The target is Stage II sporulation E, from Actinomycetota.

Target sequence: MAARRLLVNSGHDVNGVLAGLVAELAAQGGLAAPQAYRLRLAADEITTNIACHGYRGAPGVIDLGGYAAHGRVWLSIEDDAPPFDPRGHHPDPRLQAEPPLRAAGGLGLHLALTVVDEFGYEHVRGRNRNILVLHRERGGHRGATTDGGNDERYDRASRR

Starting minibinder: MSKKPILNFIKQLRGKALNERQVRFLQAYAFKYHKHYKKSKKPKHKKFVKSLDSIEEIIATQAEQFYGNKKKSKELLDEIEEVFNKYL

Computed backbone of the complex, before any changes:
Amino acid sequence: MAARRLLVNSGHDVNGVLAGLVAELAAQGGLAAPQAYRLRLAADEITTNIACHGYRGAPGVIDLGGYAAHGRVWLSIEDDAPPFDPRGHHPDPRLQAEPPLRAAGGLGLHLALTVVDEFGYEHVRGRNRNILVLHRERGGHRGATTDGGNDERYDRASRR
Amino acid sequence: MSKKPILNFIKQLRGKALNERQVRFLQAYAFKYHKHYKKSKKPKHKKFVKSLDSIEEIIATQAEQFYGNKKKSKELLDEIEEVFNKYL
């Protein structure tokens, strides 16, 4: 069980706090490196959406909670902004066809929902609560020396 | 499935040193196409999926080498574009 508080739109280090929590949960849950990276992407897009569209650039708080057990990693993201369920969001079709990085709040959120194994949303007691779930993949990392050693399969001599 | 969205994204990134979020989106794209093609029995798609696995692993384990580094960023973008053009 891990918890963190993000102070958004306030000049504080949001990215470092989020990165630290995701790394901790991934280690505890035995996530493969690509899975941990996808959890970070999803969490980053959701928290950016809350900061920019929920709080509309005003200072606000996002509470992060994490849990790893039984081959699953859970991450909750809670905020006090107006109710907003990412699953019902209908982004501008031009943004979906033209994925500009900075203007991709809706596109980035769409990608976030597709890269995790499960996504849940609820609004309880005045707070939005977003839940991300990843299931540990079979053969995930268990230590520095096991799962096939160095997984660098990239061969620079065969680049084309 | 069209490769145009990822190629357009790469075009927007050309000439730049990638930041952390841009690198994450590249991996998310690789995952999206991997998921779409992973059940295909066509040999071309199997090779594509294998190449995408390598890209995802490189990004997930070595992403920091790209941040703020124009040369490494170009190499990553070239590799991804080459893979998509070769197999898709």

All structures and binding outcomes here are computed predictions, and none has been measured.

Round 1. Would you keep or drop a binder with the substitutions Q22L and F25S?

Prediction: Drop it; modelled binding suffers badly. On the binder's second helix, F25 rests against the target's E45, G108 and L111, while Q22 has no regular partner. The variant cannot be placed reliably. Losing the aromatic ring is the likelier cause, though the two changes come together.

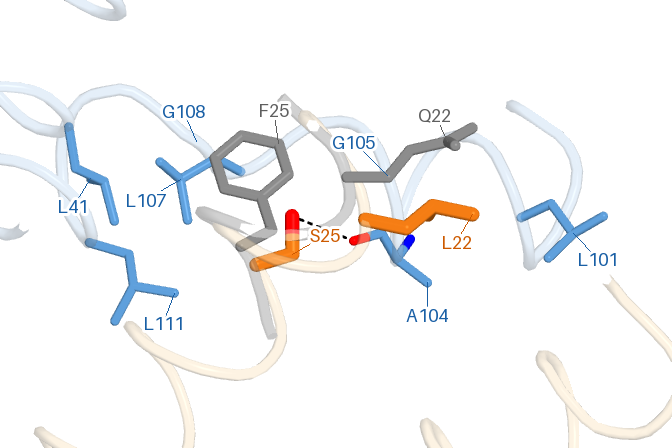
F25S and Q22L, with old side chains in gray, new ones in orange, and target residues including L101, G108 and L111 in blue. The close-ups each come from a single predicted structure, whose polar contacts are dashed; the discussion ignores those that don't recur across predictions.

Round 2. Does A28I with A63I make a stronger or weaker binder than the starting design?

Prediction: Much weaker. The binder's A28 meets target L111, and A63, on the third helix, meets target Y37. With both enlarged, no convincing complex emerges. Branched isoleucine may be too bulky for one or both spots.

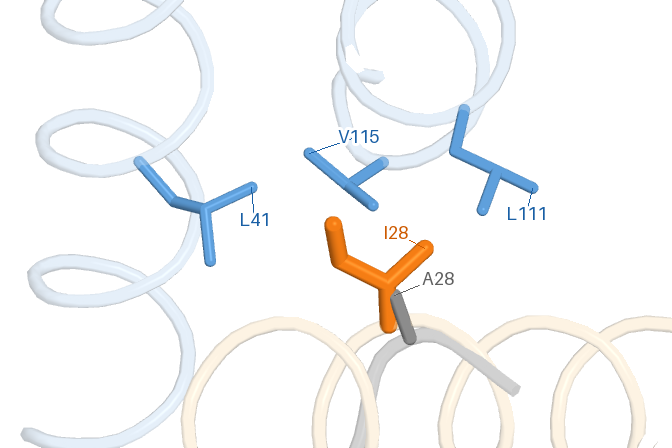
A28I beside the target's L41, L111 and V115.

Round 3. Can F31L with A60V be regarded as helpful for engaging the target?

Prediction: No, the pair is expected to hurt. The binder's F31 lies against target R38 and V115, and its A60 nestles among target A33, P34 and Y37. The variant's placement is uncertain. Leucine may cover less surface than the ring, or valine may crowd its neighbors.

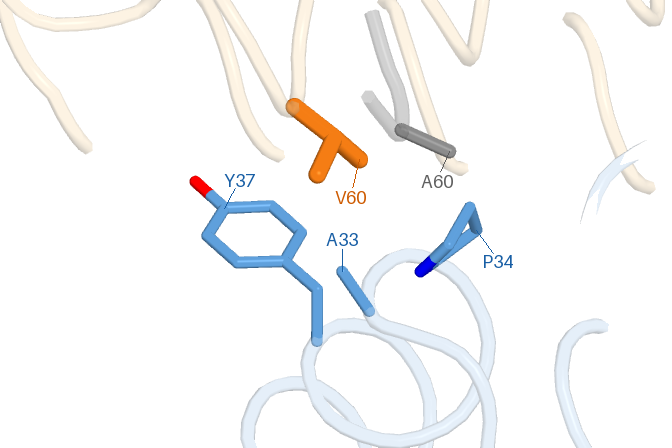
A60V with the target's A33, P34 and Y37.

Round 4. In what direction, if any, would E57V move binding?

Prediction: It stays about level. The binder shifts, but this third-helix position only grazes target P34 as either glutamate or valine, which may explain the indifference. The starting design stays.

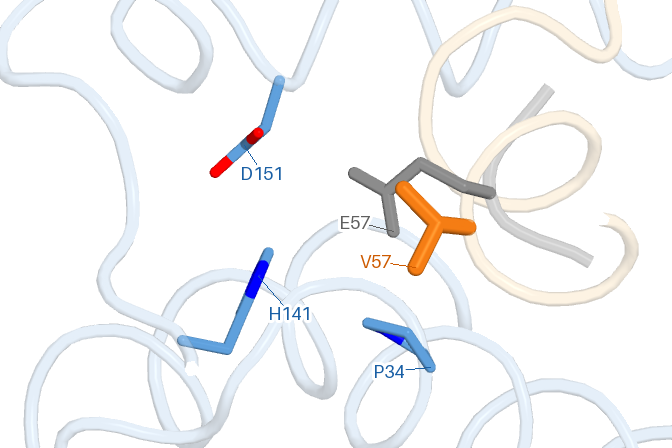
E57V near the target's P34, H141 and D151.

Round 5. A28R: keep or toss?

Prediction: Toss; computed binding falls sharply. The small methyl group facing target L111 becomes a long, charged side chain, and the binder finds no dependable fit. Together with round 2, this suggests that position 28 has little room to spare.

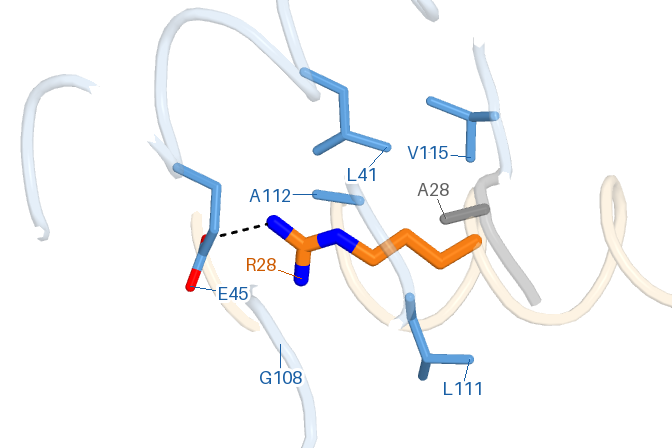
A28R among the target's L41, E45, L111 and V115.

Round 6. In which direction do E56L and E79N push binding?

Prediction: Steeply downward. The binder's E56, on the third helix, only brushes target P34 and R38, and its E79, on the fourth, makes no lasting contact. No trustworthy complex results. Losing a negative charge near R38 might matter, but such light contacts don't explain so large a drop.

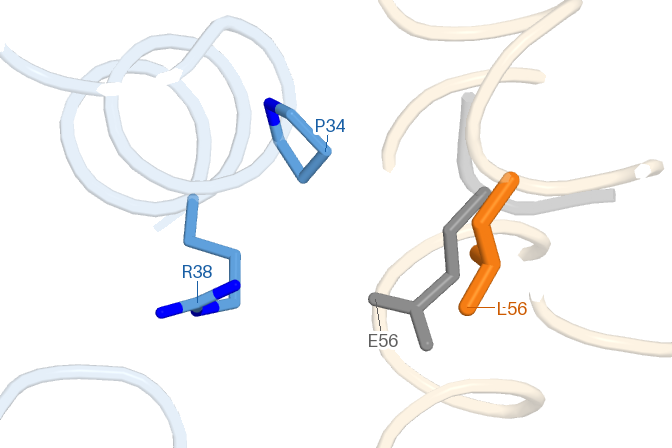
E56L laid onto the earlier design's pose, beside target P34 and R38.

Round 7. Would you keep the E79K variant or drop it?

Prediction: Either way; expected binding hardly changes. Neither side chain holds on to the target, although the binder moves and its R24 stops leaning against target R40. The starting design remains the best design so far.

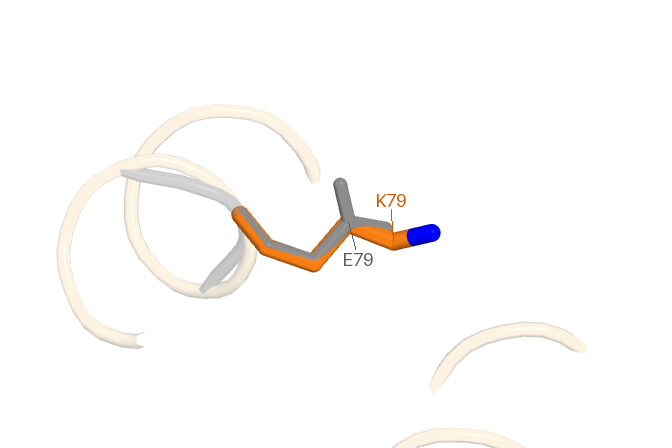
E79K, with the old binder laid onto the new pose and no target residue close enough to draw.

Round 8. Is the F31D variant a stronger or weaker binder than the best design so far?

Prediction: Far weaker, with no reliable bound arrangement. Aspartate might look like a natural partner for target R38, but it gives up the ring that covers both R38 and V115. Nonpolar surface seems to count for more here than an opposite charge.

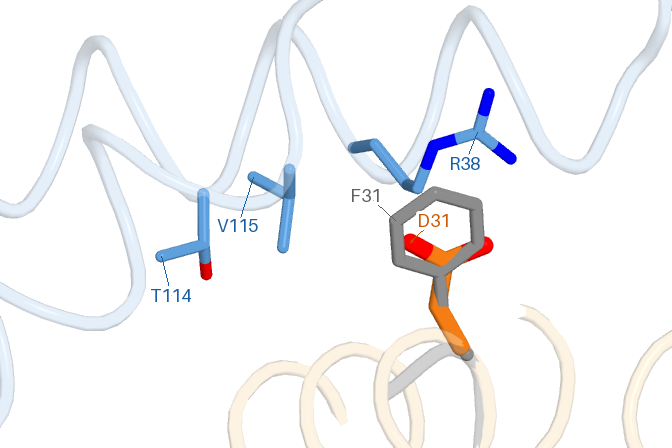
F31D laid onto the earlier design's pose, with target R38, T114 and V115.

Round 9. Does Q27R help the binder engage the target?

Prediction: No, it is strongly detrimental in the model. Q27, on the binder's second helix, sits against target Y37, and with arginine there the binding geometry becomes unclear. One plausible reason is repulsion from the target's nearby R38.

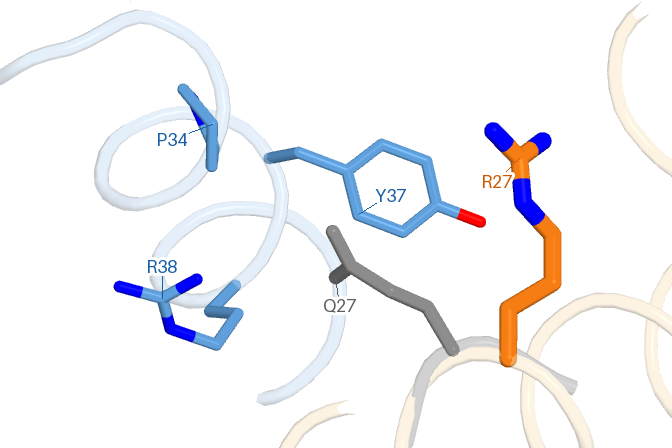
Q27R beside the target's P34, Y37 and R38.

Round 10. Which way, if any, would A63S with Q65K move binding?

Prediction: Upward. On the binder's third helix, serine keeps alanine's contact with target Y37, while position 65 has no consistent partner before or after. The binder resettles, bringing its Y29 against target L111. That added contact may help, but neither substitution can be credited alone. Both are carried forward.

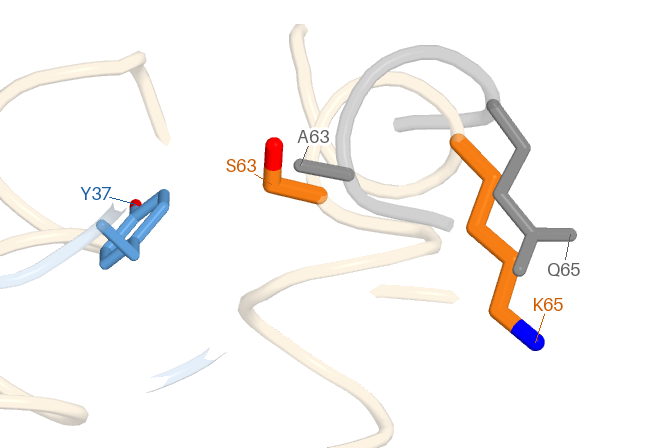
A63S and Q65K with the target's Y37.

Round 11. F25G: keep or toss?

Prediction: Toss; modelled binding is much worse. In the best design so far, F25 touches target E45, L101, A104 and G108. Glycine leaves no credible complex, probably because it empties that space, and it may loosen the helix too. This time, losing F25 is enough by itself.

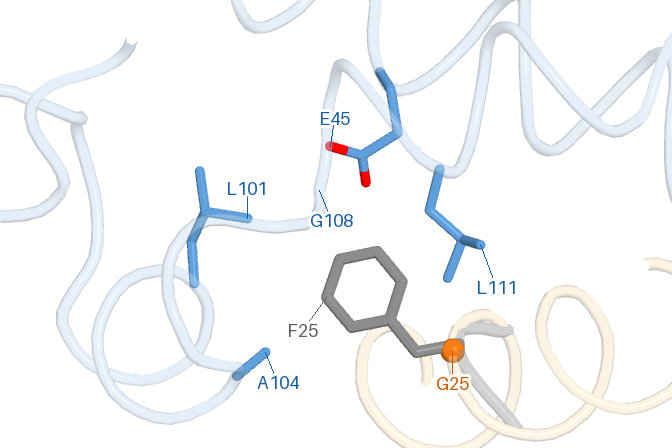
F25G laid onto the earlier design's pose, among target E45, L101, A104, G108 and L111.

Round 12. In which direction does A60M push binding?

Prediction: Downward. Methionine retains alanine's contacts with target A33, P34 and Y37 and even reaches Y154. However, the binder shifts, and its I59 and S63 both lose touch with Y37. The longer side chain seems to gain its contact at its neighbors' expense.

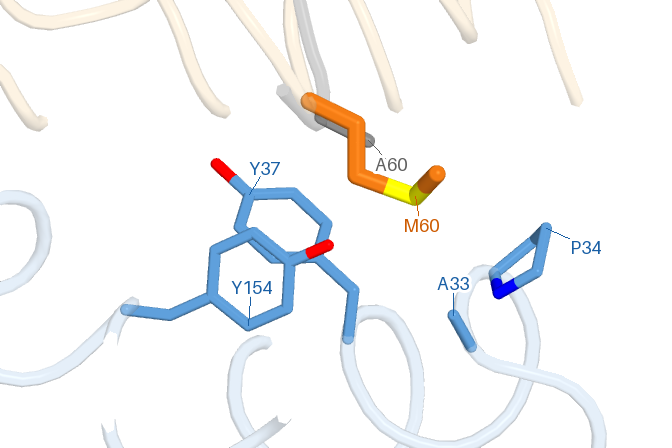
A60M with target A33, P34, Y37 and Y154, the old binder laid onto the new pose.

Round 13. Would you keep K50S or drop it?

Prediction: Either way; computed binding is about the same. Neither lysine nor serine at this third-helix position engages the target consistently. The binder's F9 picks up a contact with target P100, to no clear benefit, and the substitution is left behind.

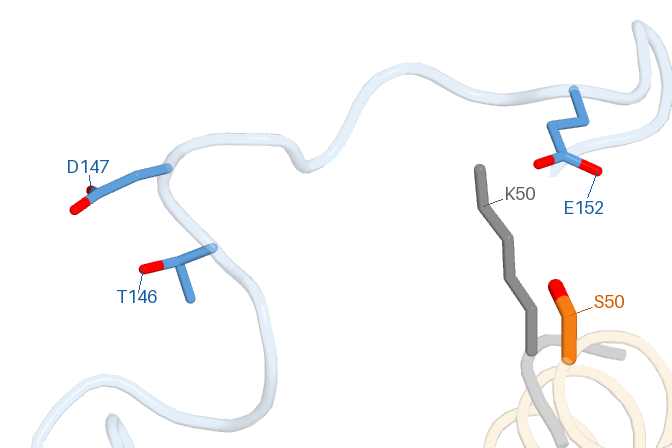
K50S with the target's T146, D147 and E152.

Round 14. Is the E79M variant stronger or weaker than the best design so far?

Prediction: Stronger, so E79M joins A63S and Q65K. The contacts don't explain the gain. Position 79 has no stable target partner as glutamate or methionine, and as the binder repositions, its Y29 loses the contact with target L111.

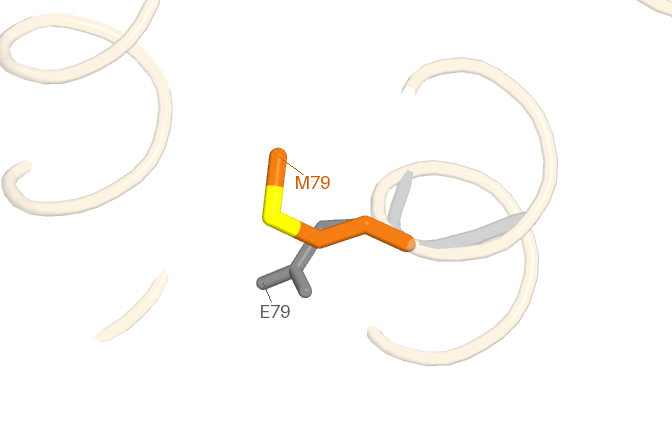
E79M, with the old binder laid onto the new pose and no target residue in drawing range.

Round 15. Can K35H with K50W be considered good for binding?

Prediction: No, the pair is expected to do serious harm. K35, on the binder's second helix, skims target T114, while K50 has no firm contact. The variant cannot be positioned with confidence. Position 50 tolerates serine, but tryptophan is far bulkier, so either change could be responsible.

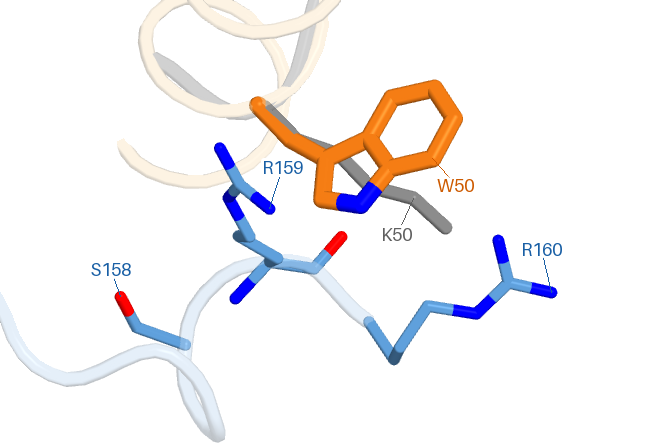
K50W laid onto the earlier design's pose, near target S158, R159 and R160.

Round 16. In what direction, if any, would E56D with I59Y move binding?

Prediction: Far downward. The binder's E56 now rests on target P34 and its I59 on target Y37, and replacing both leaves no well-defined complex. Aspartate may be too short or too poor a helix former, or tyrosine too large.

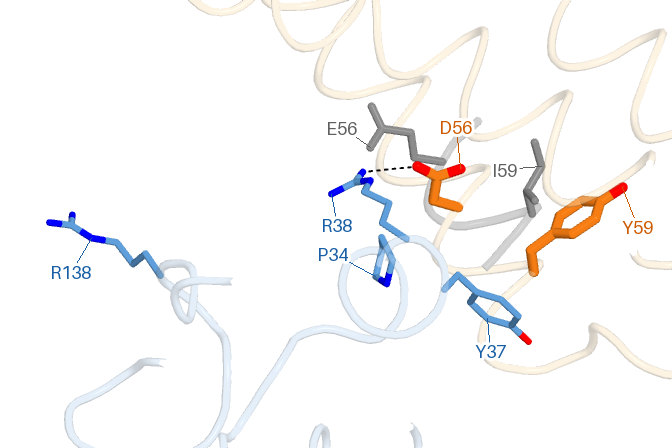
E56D and I59Y with the target's P34, Y37 and R38.

Round 17. Q27F: keep or toss?

Prediction: Keep; modelled binding improves greatly. Where glutamine touches target Y37, phenylalanine lies against both Y37 and R38. The binder adjusts, and its S63 parts from Y37. A flat, uncharged ring plausibly suits both the tyrosine and the arginine, without the repulsion suspected for Q27R.

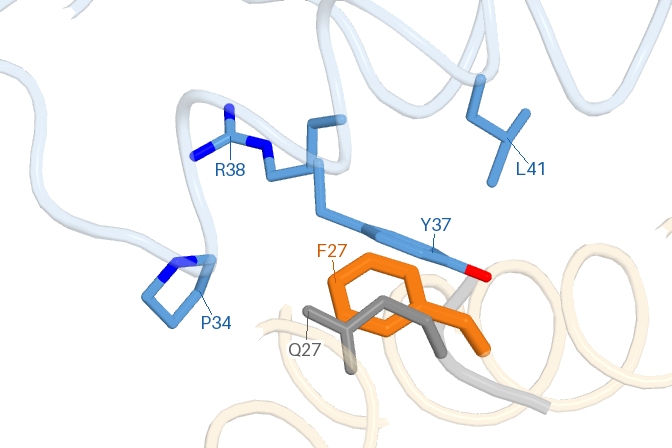
Q27F among the target's P34, Y37, R38 and L41.

The best design overall carries Q27F, A63S, Q65K and E79M. It has a confidently modelled interface and is predicted to bind far better than the start.

Final sequence: MSKKPILNFIKQLRGKALNERQVRFLFAYAFKYHKHYKKSKKPKHKKFVKSLDSIEEIIATQSEKFYGNKKKSKELLDMIEEVFNKYL

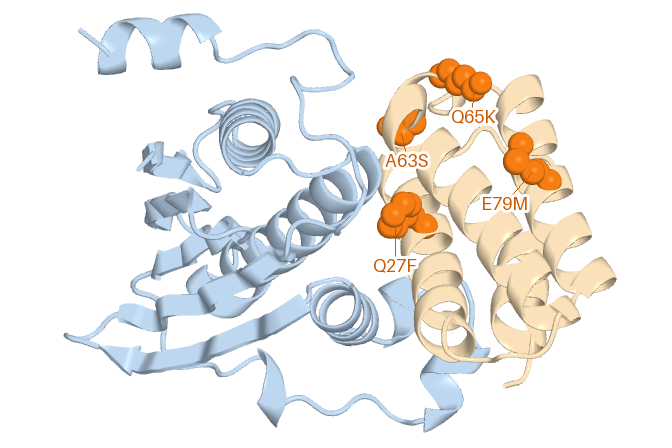
The whole final complex, with the target in pale blue, the binder in pale orange and side chains that differ from the start as orange spheres.

So what does this target want? The predictions favor aromatic rings along the binder's second helix: F25 against target E45, G108 and L111, F27 against target Y37 and R38, and F31 against target R38 and V115. They also favor small side chains where the fit looks close, with A28 facing target L41 and L111, and A60 facing target A33, P34 and Y37.

Around that core, the binder's I59 meets target Y37, its K35 hydrogen bonds to the backbone of target T114, and its R21 and R24 form salt bridges with target E45. Its first helix touches target P99 and P100. None of these supporting positions is tested alone.

The predictions argue against removing the rings at binder positions 25 and 31, adding bulk at 28 or 60, or placing arginine at 27, close to the target's own R38.